The target is a PqqD family protein from Chlorobiaceae.

Target sequence: MSYQRSPDALHAEVNGSLILMNVESLAYFEFNDVAKRIWDLLSDGVLSEERIIAILVGEYDVEPERCQTAVATFLKQALEKGFLVKA

Starting nanobody (VHH), numbered sequentially along the chain: QVQLQESGGGLVQAGGSLRLSCAASGRTSDTFLMGWFRKAPGKEREFVAAIIIINGDEYYADSVKGRFAFSRDNAKNTVYLQMNSLKPEDTAVYYCVAVLLTRDSSGRYVASPYWGQGTQVTVSS

Backbone model:
């Protein structure tokens, strides 16, 4: 499954937190450093869940299973809130 | 805790221009975003444009891209929306919004929108 940023989402970093907001609903979410990194990875276009996990495992000192769970959780929430779309 | 004063609406012929102003007063230091929505009779309220205060990033609805542009005066806590090449379908009440970010008792960010009273823009053909 591949993902890209929604055209209806805006973003900004505020004191180390990533704030996402859907411009149509003003729904918002505050994300931690991992979610911020996933958002940054999608700045260039479409990535698969597996590719996102592979990149993050390479960058962080974390168990692959924990990384997989964190990425899956973020992607589910981001789809539900309208910050990402399936590609 | 933020009050918004819109101005600059009015009647204009198609192809004309208007500049909307939104001046924020009160506790403005927590302002994350200022923007504009519009409501036309028989339609749902729709997003027009927004600017993120901390970094200056601008967002526009597809229907207004290339015709509408932000500017701002940080000393006056005021944002402006320059509206060019106006069309009859731009006719609406335009509402300014300011979204403040504050922390709740648990330390999480809470986004709180504050709305102006609206300014009428009418574009005649």
């Amino acid at each position: 499954m591949s993902y890209q940023r929604s055209p209806d989402a805006l973003h900004a970093e505020v004191n180390g937190s990533l704030i996402l907001m859907n411009v149509e609903s003003l729904a918002y979410f505050e994300f931690n450093d991992v979610a911020k990194r996933i958002w940054d990875l999608l700045s260039d276009g479409v990535l698969s869940e597996e590719r996102i996990i592979a990149i993050l495992v390479g960058e962080y000192d974390v168990e692959p299973e924990r990384c997989q769970t964190a990425v899956a959780t973020f992607l589910k929430q981001a789809l539900e809130k309208g910050f990402l779309v399936k590609a | 805790q933020v009050q918004l004063q819109e101005s600059g609406g009015g009647l204009v012929q198609a192809g004309g221009s208007l500049r909307l102003s939104c001046a924020a007063s009160g506790r403005t230091s927590d302002t994350f975003l200022m923007g504009w929505f519009r409501k036309a009779p028989g339609k749902e309220r729709e997003f027009v444009a927004a600017i993120i205060i901390i970094n200056g990033d601008e967002y526009y609805a597809d229907s207004v891209k290339g015709r509408f542009a932000f500017s701002r005066d940080n000393a006056k806590n005021t944002v402006y929306l320059q509206m060019n090449s106006l069309k009859p379908e731009d006719t609406a009440v335009y509402y300014c919004v300011a979204v403040l970010l504050t922390r709740d008792s648990s330390g999480r960010y809470v986004a709180s929108p504050y709305w102006g009273q609206g300014t009428q823009v009418t574009v005649s053909s």

Everything said here about structures and binding comes from computational prediction, not from measurement.

Trial 1 applies Y59L+Y109R to the starting nanobody, and predicted binding is reduced. In CDR2, L59 keeps the tyrosine's contact with target L10 and adds D8 and V23. In CDR3, R109 forms a salt bridge with target E30 but gives up V14, S17 and a hydrogen bond to N15. Binder A111 also loses its backbone hydrogen bond to target Y28. Either mutation could be responsible, and the starting design remains the current lead.

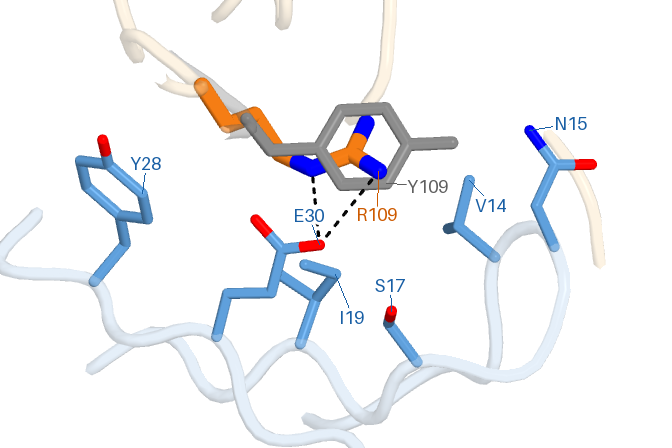
Y109R near target V14, N15, I19 and E30, with the old side chain in gray, the new one in orange and target residues in blue. Each close-up shows one of several predicted models, with close polar atoms joined by dashes; some don't hold up in repeat predictions, and the text doesn't count them.

Trial 2, F32G+A111L, is expected to give a much weaker binder. F32 in CDR1 normally covers a nonpolar patch of target L10, A12, V14, I19 and M21, while A111 in CDR3 rests against target Y28. The variant has no reliable bound model. Stripping away the ring is a plausible cause, though the leucine may contribute.

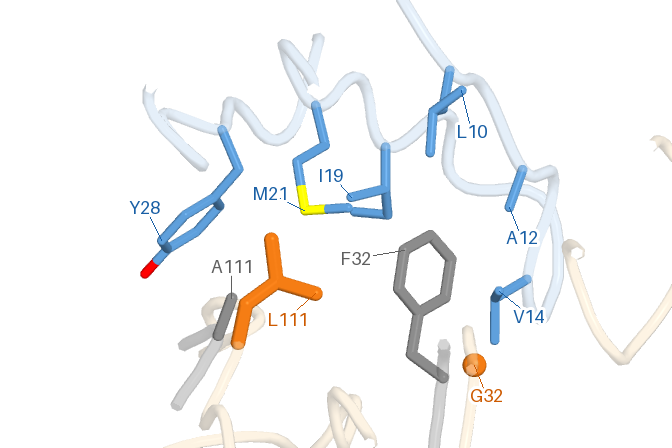
F32G+A111L with target L10, A12, V14, I19, M21 and Y28.

In trial 3, Y109D is computed to be unfavorable. Aspartate makes backbone hydrogen bonds to target Y28 and E30 but loses the tyrosine's contacts with V14, N15, S17 and I19. It also brings a negative charge close to E30, so repulsion probably compounds the loss of nonpolar contact.

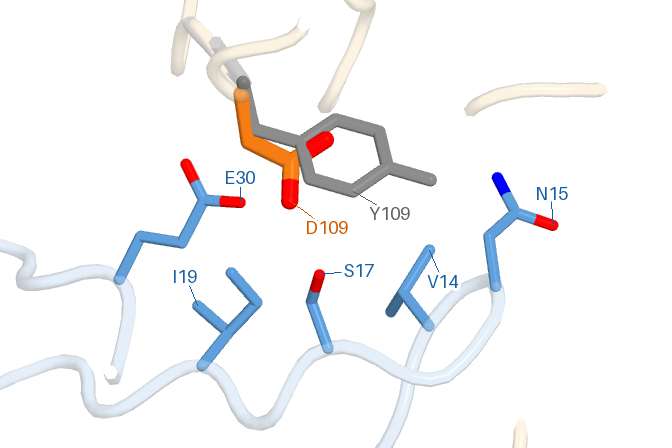
Y109D with target V14, N15, S17, I19 and E30.

Trial 4 tests Y59T+V99G, which is predicted to destabilize the complex severely. Y59 lies against target L10, and V99 in CDR3 only grazes target M21. No dependable placement emerges for the variant. Threonine may be too short to cover L10, or glycine may loosen CDR3.

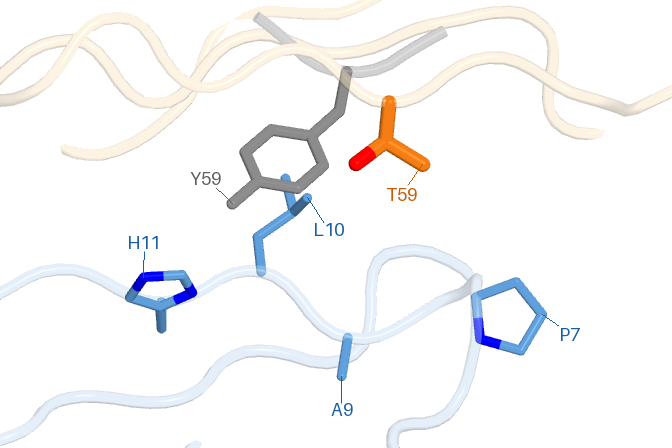
Y59T with target P7, A9, L10 and H11.

With L101T+Y109W in trial 5, predicted binding is greatly reduced. Both original CDR3 side chains contact target V14 and I19. Threonine offers that patch less nonpolar surface and tryptophan demands more room, but the modelled complex is too uncertain to show which matters.

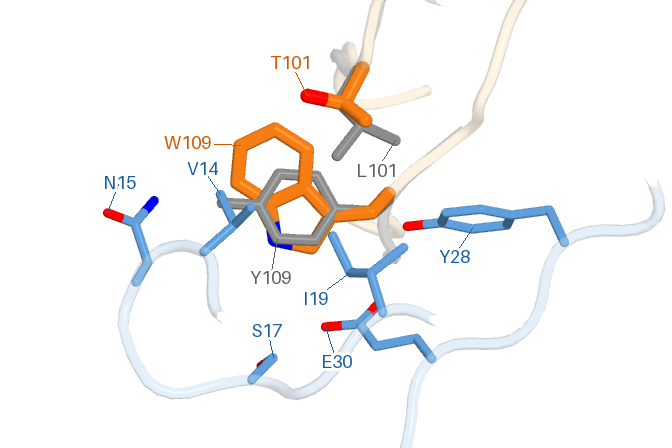
L101T+Y109W with target V14, N15, S17, I19, Y28 and E30.

Trial 6, F32W, leaves predicted binding essentially unchanged. Tryptophan retains target L10, A12, I19 and M21 but not V14. Nearby, binder V99 gains contact with M21 and binder I52 loses L10. The patch seems to accept a larger ring without rewarding it, so F32 stays.

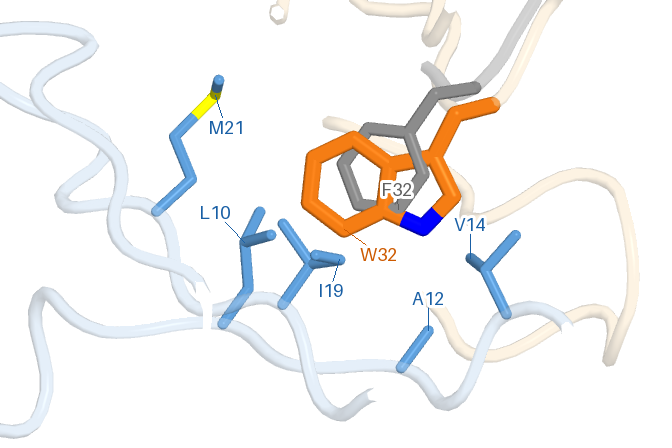
F32W with target L10, A12, V14, I19 and M21.

The CDR2 pair I52K+N55S in trial 7 underperforms in silico. I52 sits against target L10 and A12, while N55 only brushes H11 and A12. A charged lysine is probably a poor match for the nonpolar spot that isoleucine fills, although there is no trustworthy bound structure to confirm this and the serine is not tested alone.

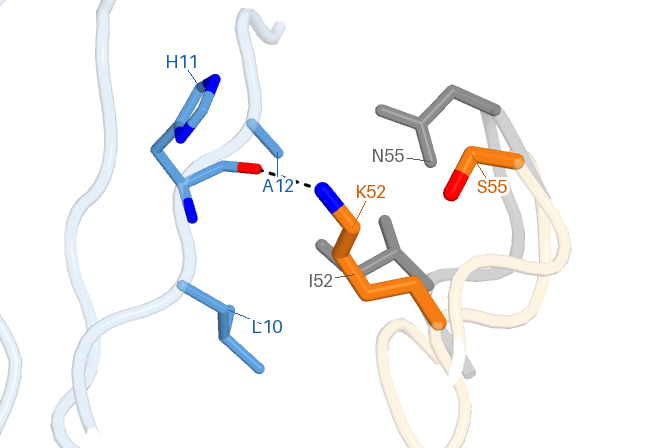
I52K+N55S with target L10, H11 and A12.

Trial 8 makes L101I, and the result is expected to be a weaker binder. Leucine contacts target V14 and I19, whereas isoleucine only just reaches I19. Binder V99 gains target M21 and L26, and Y109 gains a hydrogen bond to the V14 backbone, without making up the difference. The two side chains are isomers, so shape is the likely issue: isoleucine branches closer to the backbone.

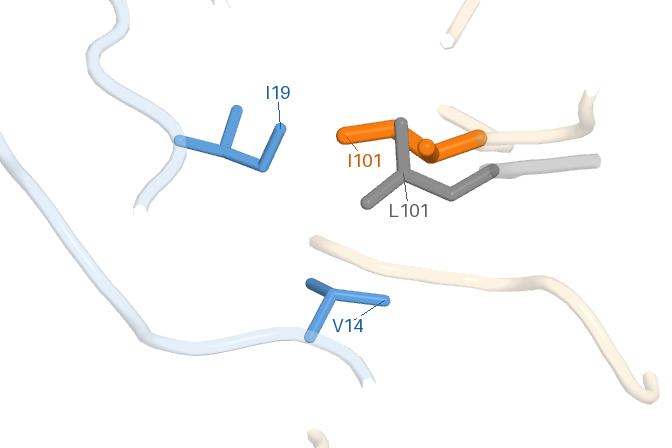
L101I with target V14 and I19.

In trial 9, Y109V improves predicted binding and becomes the current lead. Valine keeps contact with target I19 and E30 while dropping V14, S17 and the hydrogen bonds to N15 and E30. These losses do not explain the gain. One possibility is that a compact, uncharged aliphatic side chain lets CDR3 settle more comfortably against the target's strands.

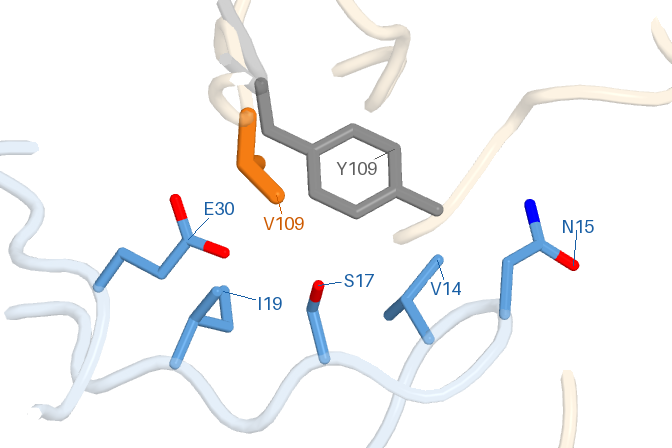
Y109V with target V14, N15, S17, I19 and E30.

Trial 10 adds V109H+V110W, a combination computed to be unfavorable. Histidine reaches target V14 and N15 and hydrogen-bonds to N15 and E30, while W110, like the valine it replaces, hardly meets target Y28. Meanwhile, the salt bridge that binder R103 makes to target E30 in the current lead disappears. That loss may outweigh the new hydrogen bonds, though either mutation could cause it.

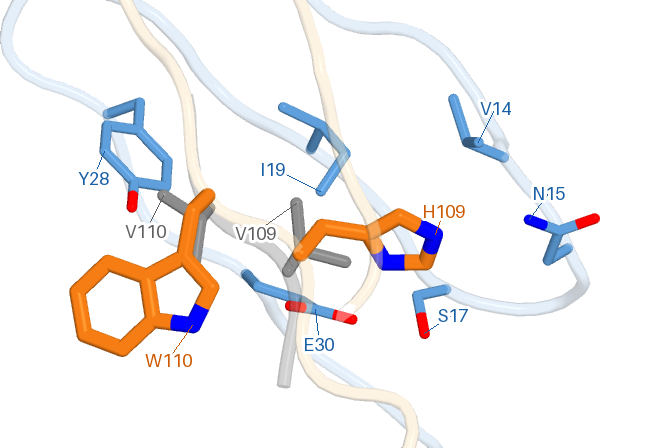
V109H+V110W with target V14, N15, S17, I19, Y28 and E30.

Trial 11, S106N+A111M in CDR3, is predicted to stabilize the complex, and both mutations are carried forward. Position 106 has no persistent target contact before or after. M111 preserves alanine's contact and backbone hydrogen bond with target Y28 and extends to M21, while binder F32 loses target V14 and I52 loses L10. A flexible nonpolar side chain suits the surface between M21 and Y28, but its effect is not separated from that of S106N.

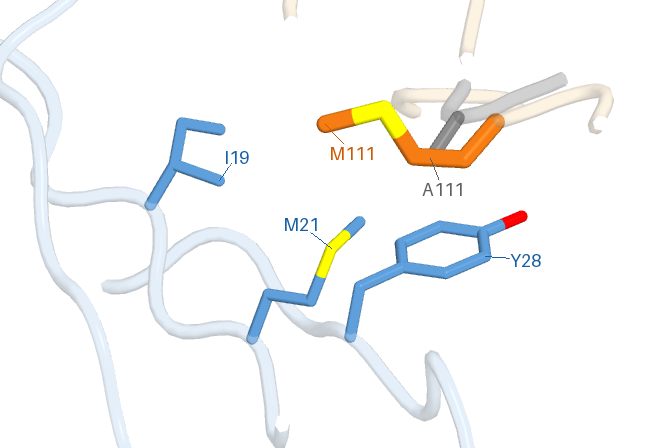
A111M with target I19, M21 and Y28.

I54F+V109Y, in trial 12, reduces predicted binding. In CDR2, F54 settles on target A12 and V14, where isoleucine only skimmed E13 and V14. Y109 regains target V14 and its hydrogen bonds to N15 and E30 but loses valine's contact with Y28. The R103 salt bridge to target E30 breaks, as do binder I52's contact with A12 and Y59's hydrogen bond to the H11 backbone. The result agrees with trial 9 in favoring valine, although F54 may share the cost.

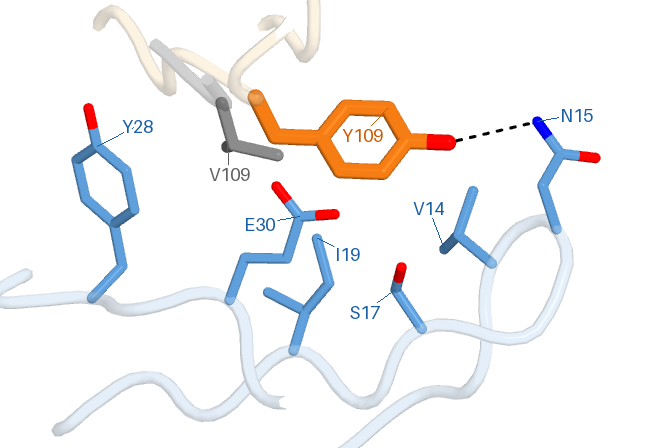
V109Y with target V14, N15, S17, I19, Y28 and E30.

Trial 13 introduces Y59R+M111A and underperforms the current lead in silico. R59 still touches target L10 but lacks the tyrosine's hydrogen bond to the H11 backbone. A111 keeps Y28 and loses M21, and binder V109 comes away from Y28. Binder F32 picks up target V14 and M21, and I52 recovers L10, apparently too little to compensate.

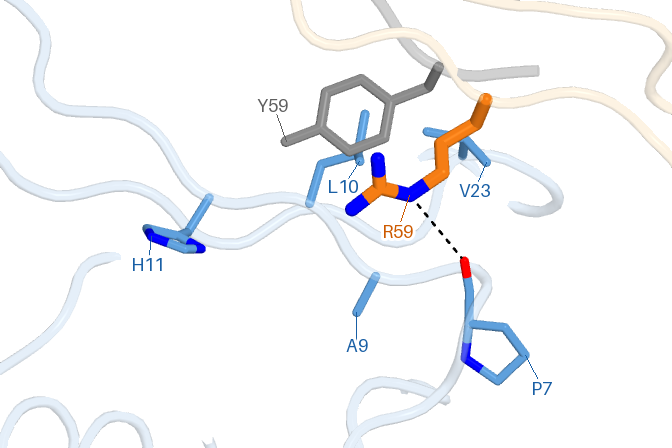
Y59R with target P7, A9, L10, H11 and V23.

In trial 14, V109F+M111A is expected to yield a far weaker binder. F109 contacts target V14, I19 and E30 and makes backbone hydrogen bonds to Y28 and E30, but no longer leans on Y28. A111 again loses M21. Trial 13 shares M111A and suffers less, which hints that the ring at 109 is costly, though the contacts do not account for so large a drop.

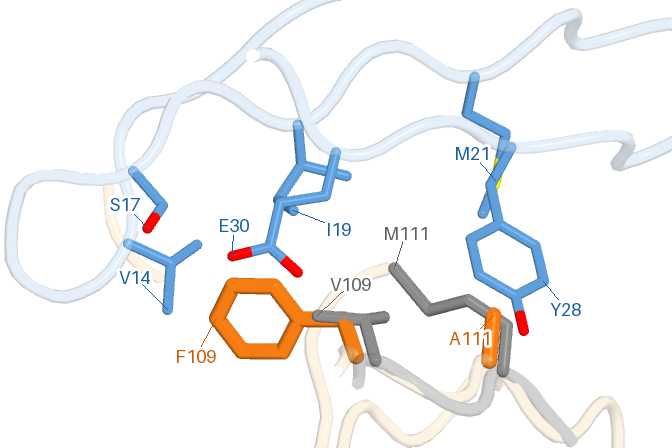
V109F+M111A with target V14, S17, I19, M21, Y28 and E30.

Trial 15, V97L+P113F in CDR3, outperforms in silico and becomes the current lead. Proline only grazes target L26, whereas F113 lies against both L26 and Y28. L97 just reaches L26, where valine had no lasting contact. Elsewhere, binder L33 gains target L10, F37 gains V23 and Y59 adds a hydrogen bond to H11, while F32 loses L10 and V109 loses I19. Fuller nonpolar coverage of L26 and Y28 is the likely benefit, though neither mutation is tested alone.

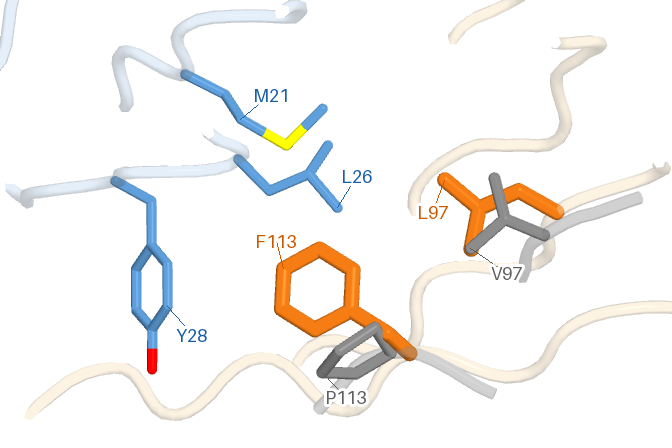
V97L+P113F with target M21, L26 and Y28.

With V109L in trial 16, predicted binding is about the same. Leucine keeps target Y28 and E30 and restores contact with I19, to no evident advantage. The position appears to accept either aliphatic side chain, and V109 is retained.

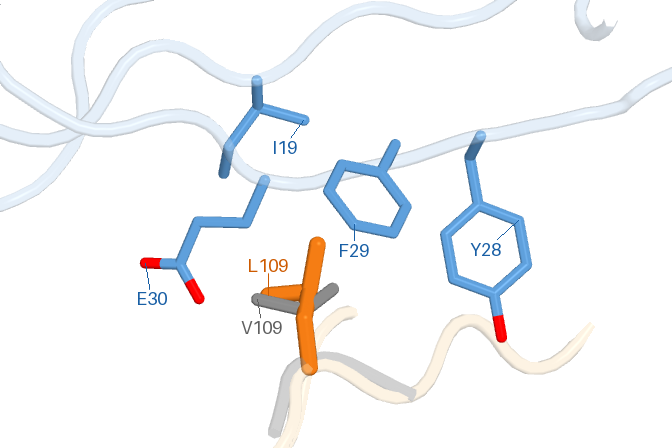
V109L with target I19, Y28, F29 and E30.

Trial 17, F32M+M111Y, is computed to be highly unfavorable. In the current lead, F32 rests on target A12, and M111 spans M21 and Y28. The variant cannot be placed on the target with confidence. A rigid tyrosine may not fit where methionine does, or position 32 may need its ring. Neither mutation is kept.

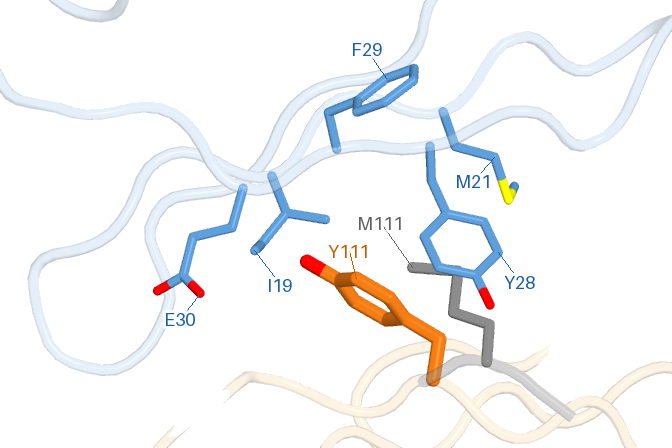
M111Y with target I19, M21, Y28, F29 and E30.

The best design overall is that of trial 15, carrying V97L+S106N+Y109V+A111M+P113F. It has a confidently modelled interface and is expected to be a much stronger binder than the starting nanobody.

Its sequence: QVQLQESGGGLVQAGGSLRLSCAASGRTSDTFLMGWFRKAPGKEREFVAAIIIINGDEYYADSVKGRFAFSRDNAKNTVYLQMNSLKPEDTAVYYCLAVLLTRDSNGRVVMSFYWGQGTQVTVSS

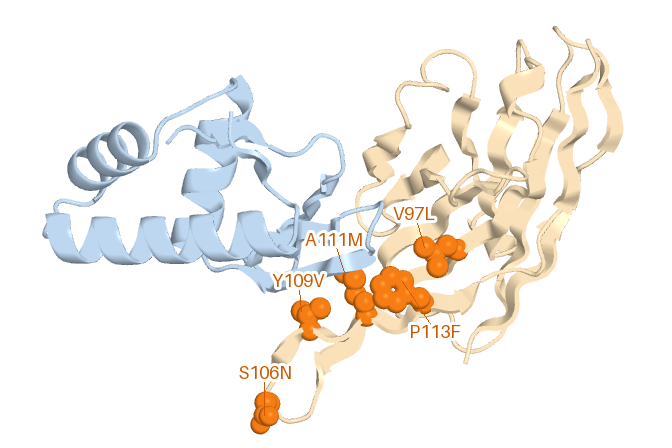
The final complex, with the target in pale blue, the binder in pale orange and the side chains that differ from the start as orange spheres.

The predictions favor a binder that covers this target's exposed strands with well-fitted nonpolar side chains. In CDR3, that means flexible M111 across target M21 and Y28, aromatic F113 over L26 and Y28, and valine or leucine at 109 beside Y28 and E30. On the other side of the site, they favor an aromatic residue at binder position 32 against target A12, with L33, I52 and Y59 around L10 and framework F37 and F47 on V23. Polar anchors complete the modelled interface: binder R103 pairs with target E30, Y59 hydrogen-bonds to H11, R45 to the E24 backbone, and the M111 backbone to Y28.

The predictions disfavor a negative charge or tyrosine at binder position 109, and isoleucine in place of L101. With less certainty, since these mutations come in pairs, they also disfavor other rings or arginine at 109, lysine at 52, tyrosine at 111, removing the ring at 32 and replacing Y59. Extra hydrogen bonds toward target N15 bring no predicted advantage in these designs, while both gains made by enlarging CDR3 side chains accompany added nonpolar contact with target M21, L26 or Y28.